The target is cytochrome c oxidase subunit III from Arcobacter, possibly just one domain of it.

Target sequence: MINNSFITDYEYGAMLYENPRGIGCNKCHDRGDKSVIIAKYKNKKNETKTLNSPAINNVPFEKFVDVLTTKRGSSNIMPSYFLTNDEIKSIYFYLKNLKK

Starting antibody Fv, with heavy chain (HC) and light chain (LC) each numbered sequentially: VH: EVQLQESGPSLVKPSQTLSLTCSVTGDSITRMVWSWIRKFPGNKLEYMGYIGRNGDAEYHPSLKSRISITRDTSKNQHYLQLSSVTTEDTATYYCANGVLQYWGEGTLVTVSA VL: DIVLTQSPATLSVTPGDSVSLSCRASQSISVLLHWYQQKSHESPRLLIKYADLLASGIPSRFSGSGSGTDFTLSINSVETEDFGMYFCQQDETDHYTFGGGTKLEIK

The structures and binding effects described here all come from a prediction model, so treat them as informed guesses rather than measurements.

The first variant combines HC R53K with LC D91R. HC R53, in CDR-H2, forms a salt bridge with the target's D33, lies against its L98 and hydrogen-bonds to that residue's backbone, while sitting near the like charge of target R31. LC D91 only grazes target K96. Computed binding drops sharply, and the model can no longer place the antibody with confidence. Lysine may be unable to reproduce arginine's spread of hydrogen bonds, or the new LC arginine may repel K96, but the two effects cannot be separated. The starting design remains the running best.

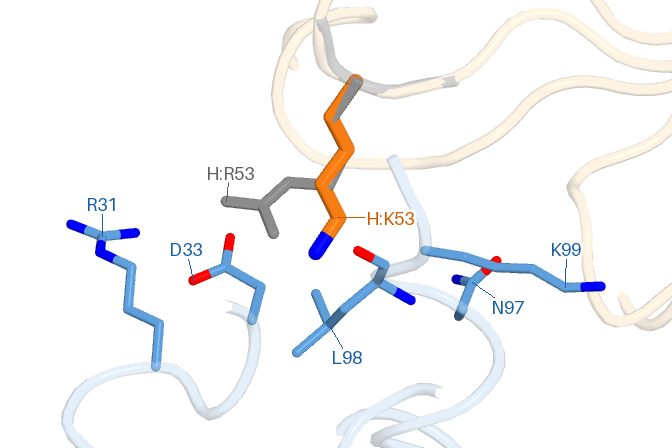
HC R53K, laid onto the earlier design's pose, near target R31, D33, N97, L98 and K99, with the old side chain in gray, the new one in orange and the target in blue. These views use one predicted model apiece and draw its polar contacts as dashes; the text counts only contacts that most of the models share.

Next comes LC D52Q, in CDR-L2, where the aspartate pairs with target K89 and lies close to the negative charge of target D86. This single replacement is predicted to impair binding severely. There is no reliable bound structure to inspect, but a neutral glutamine cannot form the salt bridge, which probably matters more than any relief from repulsion by D86.

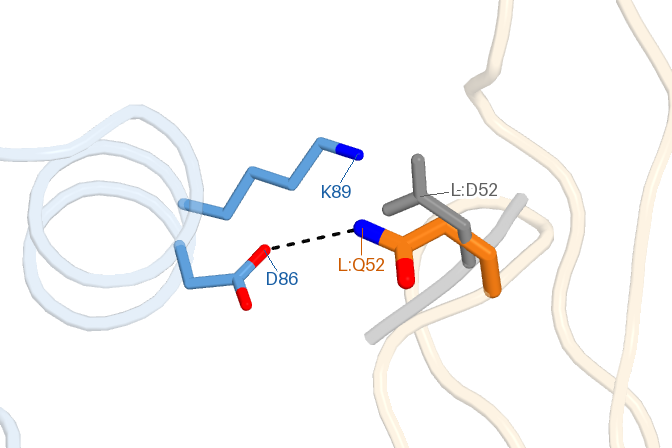
LC D52Q beside target D86 and K89.

Another variant makes HC V33T and LC A55S. HC V33, in CDR-H1, rests against target K99 and shares a backbone hydrogen bond with target N97, while LC A55 hardly reaches target D9. Computed binding goes up, and the pair enters the running best.

Each replacement adds a hydroxyl with little change in size. HC T33 keeps the valine's contacts and also bonds to the backbone of target N97 and K99, and LC S55 bonds to D9. Nearby, HC R53 gains a backbone hydrogen bond with K99, and LC Y96 bonds to that lysine too. Satisfying polar groups without adding much bulk probably explains the gain, though either replacement could be the main contributor.

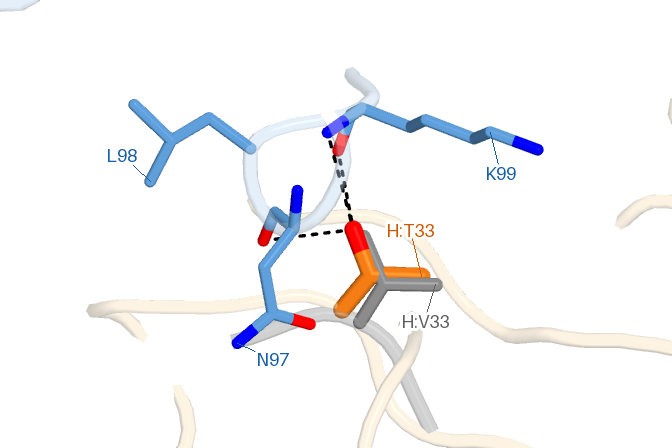
HC V33T with target N97, L98 and K99.

HC Q101E changes a CDR-H3 glutamine that touches target D9 and F93 and hydrogen-bonds to D9 and the backbone of target Y10. The replacement is predicted to improve binding and is carried forward.

Placing an acid near D9 looks unfavorable, but the glutamate bonds to the backbone of both D9 and Y10, stays against F93 and adds contact with target T8. A carboxylate is a good acceptor for backbone NH groups, which may outweigh the repulsion. Elsewhere, HC N97 comes up against target N97, and HC N54 loses a bond to the backbone of target K100.

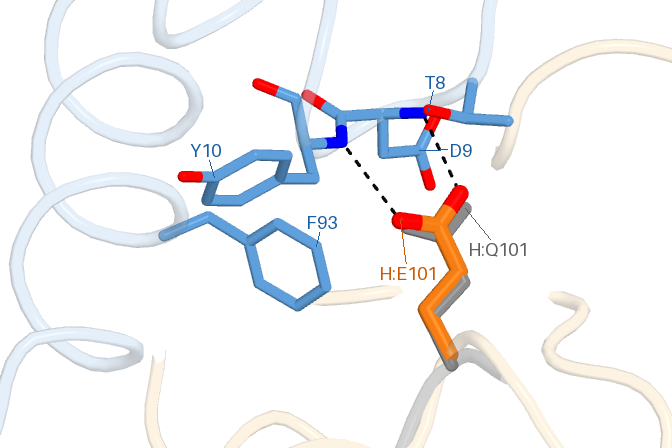
HC Q101E among target T8, D9, Y10 and F93.

HC G52Y and HC V99A are then tried together. The CDR-H2 glycine only brushes target K99 and K100. The CDR-H3 valine nestles against target F93, K96 and N97, with a backbone hydrogen bond to the last of these. Computed binding goes down, so neither is kept.

The alanine retains F93 and the backbone bond but gives up the other side-chain contacts. The tyrosine lies along K99 and K100, while HC T33 and HC R53 lose their bonds to the K99 backbone and HC Y50 loses touch with that residue. Either the smaller side chain or the disturbance around K99 could be responsible.

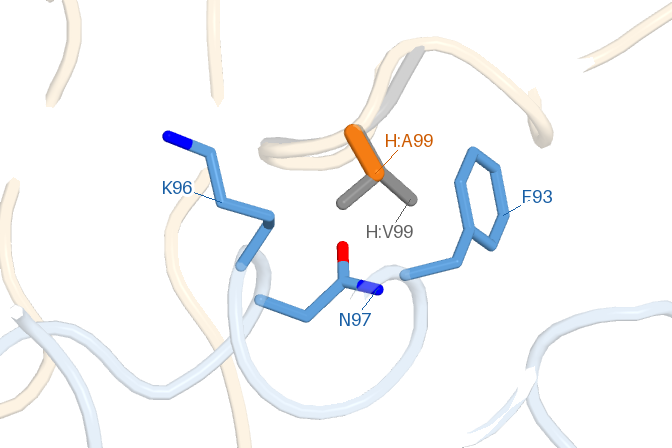
HC V99A with target F93, K96 and N97.

The following variant pairs HC V99A with HC Y102W, replacing a tyrosine that touches and hydrogen-bonds to target T8. Predicted binding is essentially unchanged, and the running best stands. The tryptophan trades that hydrogen bond for contact with target Y10. The alanine again covers less surface, while HC N97 gains a bond to target N97 and LC D91 a backbone bond to target K96. Gains and losses may simply cancel.

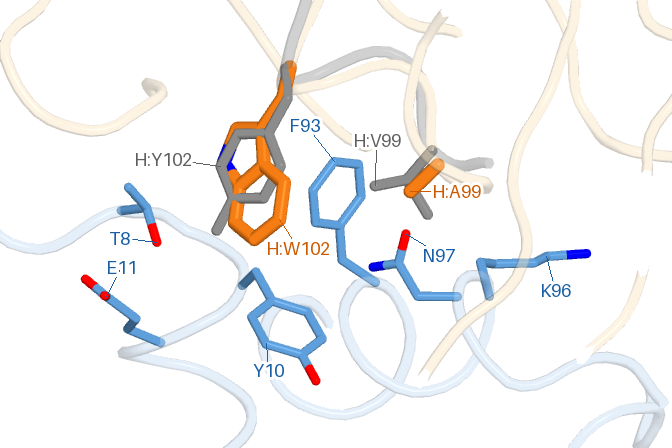
HC V99A and HC Y102W near target T8, Y10, E11, F93, K96 and N97.

HC N97V and LC D94E alter both CDR3 loops. HC N97 lies against the target's own N97, and LC D94 forms a salt bridge with target K99. Together they are predicted to impair binding and are set aside.

Both new side chains make only glancing contact with those partners. HC G98 also loses its backbone bond to target N97, and HC Y102 its bond to T8. The valine may unsettle CDR-H3, and the longer glutamate may put its charge in the wrong place. Keeping a charge does not guarantee keeping a salt bridge.

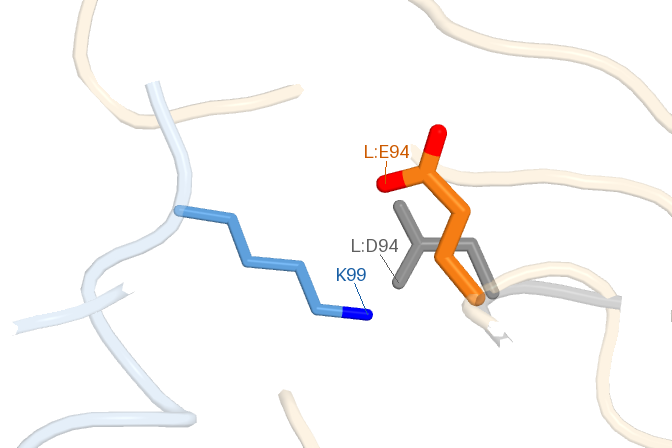
LC D94E next to target K99.

HC G52Y returns, now with LC L32E. The glycine is at the fringe of target K99 and K100, and the CDR-L1 leucine sits against target F61. Computed binding falls steeply, leaving the running best as it is.

The glutamate still touches F61 and even forms a salt bridge with target K96, but holding a charge against an aromatic ring probably costs more in lost hydration than the bridge repays. The tyrosine again meets K99 and K100, and the same HC T33, HC Y50 and HC R53 contacts with K99 disappear, so LC L32E cannot be blamed alone.

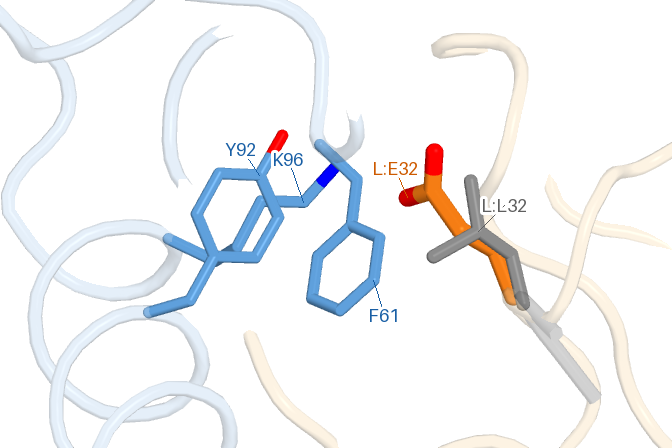
LC L32E with target F61, Y92 and K96.

HC N54E, on its own, replaces a CDR-H2 asparagine that leans on target K100. Computed binding holds level, and the replacement is not adopted. The glutamate keeps that contact, adds a backbone hydrogen bond with K100 and forms a salt bridge with target K34. These additions bring no clear benefit, perhaps because flexible lysines are already well served by water.

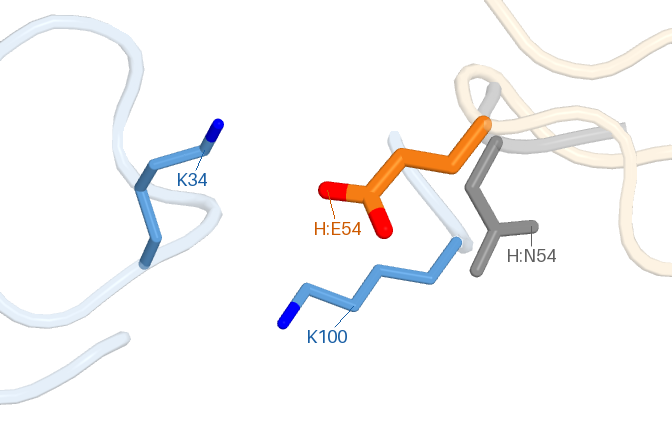
HC N54E with target K34 and K100.

Combining HC N54E with HC V99A revisits the asparagine by target K100 and the valine against target F93, K96 and N97. Again there is no appreciable change in predicted binding, and the running best stays. This time the glutamate touches K100 without bridging to K34, suggesting that the bridge is loosely held. Of the valine's side-chain partners, the alanine keeps only F93. Having now appeared in two neutral variants, it seems tolerable, which shifts suspicion for the earlier G52Y and V99A result toward the tyrosine in that setting.

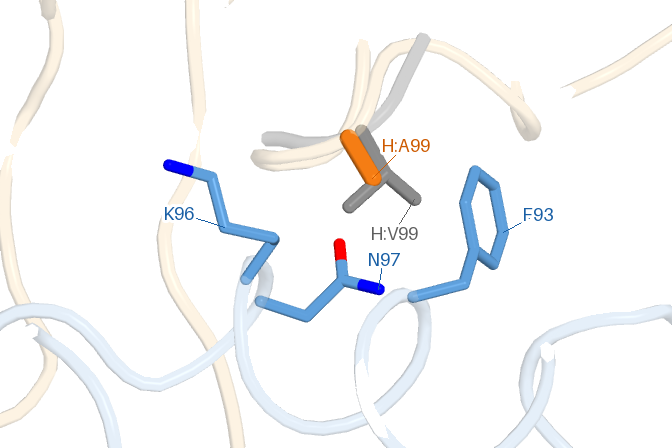
HC V99A beside target F93, K96 and N97.

HC N54S is tested with LC K49R. The asparagine contacts target K100, and the framework lysine touches target F93 and forms a salt bridge with target D9. The pair leaves computed binding about where it was and is not retained. Arginine reproduces the lysine's contacts, while serine stays against K100 and bonds to its backbone. Both positions appear to allow some latitude.

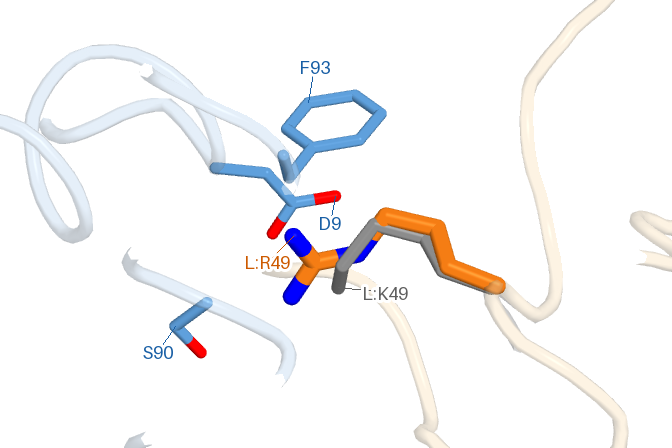
LC K49R with target D9, S90 and F93.

HC G98Q and HC V99H change neighbors in CDR-H3. Both original residues make backbone hydrogen bonds to target N97, and the valine also fits against target F93, K96 and N97. This variant is predicted to impair binding greatly and is dropped.

The contacts do little to explain it: the old ones at these positions persist and the glutamine adds contact with target N97, although LC Y96 loses its bond to K99 and HC N97 shifts. Larger side chains may crowd the loop, or it may need glycine's backbone freedom.

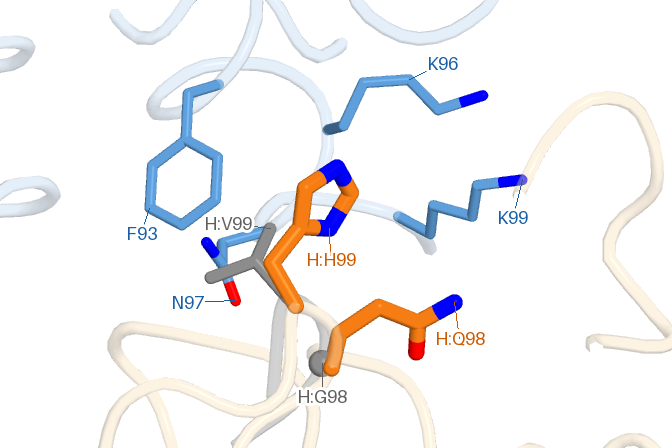
HC G98Q and HC V99H near target F93, K96, N97 and K99.

HC T33I replaces the threonine that rests on target K99 and bonds to the backbone of target N97 and K99. Computed binding goes down, so threonine stays. Isoleucine preserves the bond between backbones and touches target N97, but it cannot make the hydroxyl's bonds and loses K99. HC Y50 and HC R53 lose their hold on K99 as well. Together with the earlier gain, this suggests that the site prefers a small polar side chain.

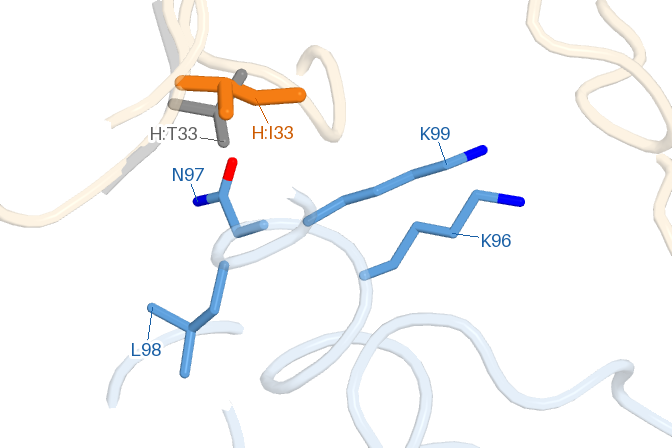
HC T33I with target K96, N97, L98 and K99.

LC Y96F removes the hydroxyl from a CDR-L3 tyrosine that hydrogen-bonds to target K99. Predicted binding scarcely moves, and the running best keeps its tyrosine. The phenylalanine only skims K99, so this particular bond seems to contribute little.

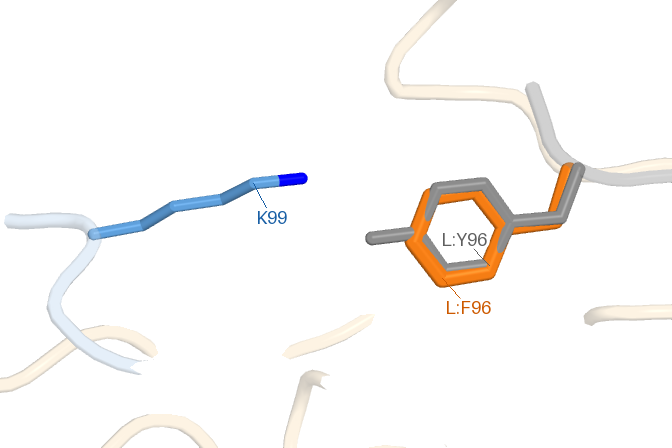
LC Y96F beside target K99.

HC G52Y is now paired with HC N54E, replacing the glycine at the edge of target K99 and K100 and the asparagine against K100. The combination is predicted to improve binding and becomes the running best.

Here the tyrosine hydrogen-bonds to target D33 and lies against D33, L98, K99 and K100, while the glutamate bridges to target K34. HC Y47 gains a bond to K99, and HC Y50 touches K100 and bonds to its backbone. In exchange, HC T33 loses its side-chain bond to target N97, and HC R53 gives up L98 and its backbone bond with K99. HC N54E was neutral alone, and HC G52Y fared poorly with other partners, so the two probably cooperate, with the glutamate helping the loop seat the ring differently.

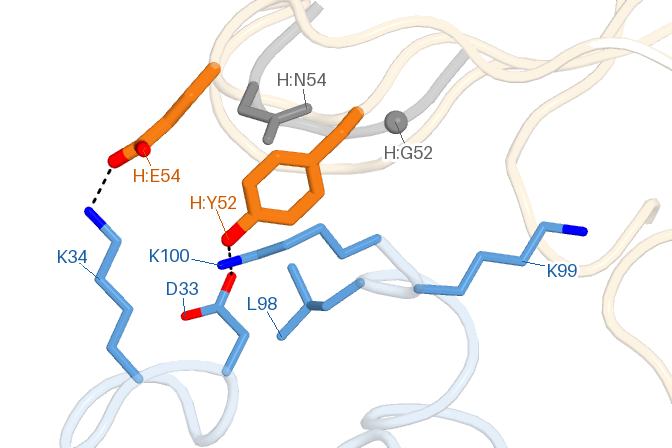
HC G52Y and HC N54E among target D33, K34, L98, K99 and K100.

That variant is the best overall. It carries HC V33T, G52Y, N54E and Q101E plus LC A55S, and it has a confidently modelled interface and far better predicted binding than the starting design.

Final sequence: VH: EVQLQESGPSLVKPSQTLSLTCSVTGDSITRMTWSWIRKFPGNKLEYMGYIYREGDAEYHPSLKSRISITRDTSKNQHYLQLSSVTTEDTATYYCANGVLEYWGEGTLVTVSA VL: DIVLTQSPATLSVTPGDSVSLSCRASQSISVLLHWYQQKSHESPRLLIKYADLLSSGIPSRFSGSGSGTDFTLSINSVETEDFGMYFCQQDETDHYTFGGGTKLEIK

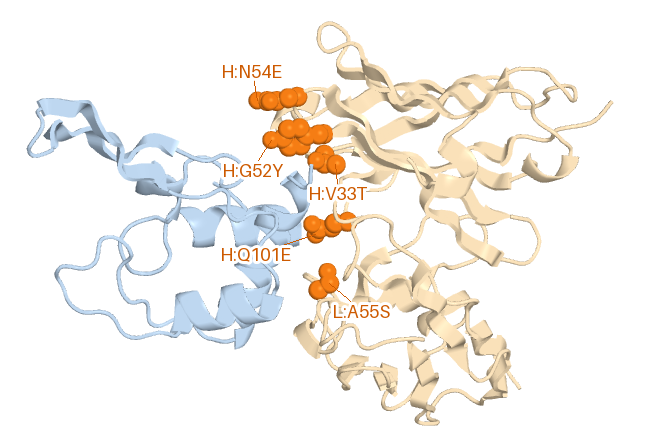
The whole final complex, with the target in pale blue, the antibody in pale orange and the side chains that differ from the start as orange spheres.

Against this target, the predictions favor small or well-placed polar groups around a nonpolar center. Target F93 is met by HC V99, HC E101 and LC L46, K49 and Y50, and target F61 by LC V31 and L32. Beside these, the predictions favor glutamate at HC 101 for the backbone of target D9 and Y10, with serine at LC 55 and a positive side chain at LC 49 for D9 itself. The target's tail, N97 to K100, suits threonine at HC 33 and tyrosine at HC 52, the latter when accompanied by glutamate at HC 54.

Aspartate at LC 52, facing target K89, is the clearest residue to preserve. Keeping HC R53, HC N97, LC D91 and LC D94 is also prudent, though each was changed only in a pair. The predictions argue against a larger hydrophobic residue at HC 33 and, less certainly, against enlarging HC 98 and 99 together or putting a charge against F61. An extra salt bridge or hydrogen bond is not enough by itself to raise computed binding.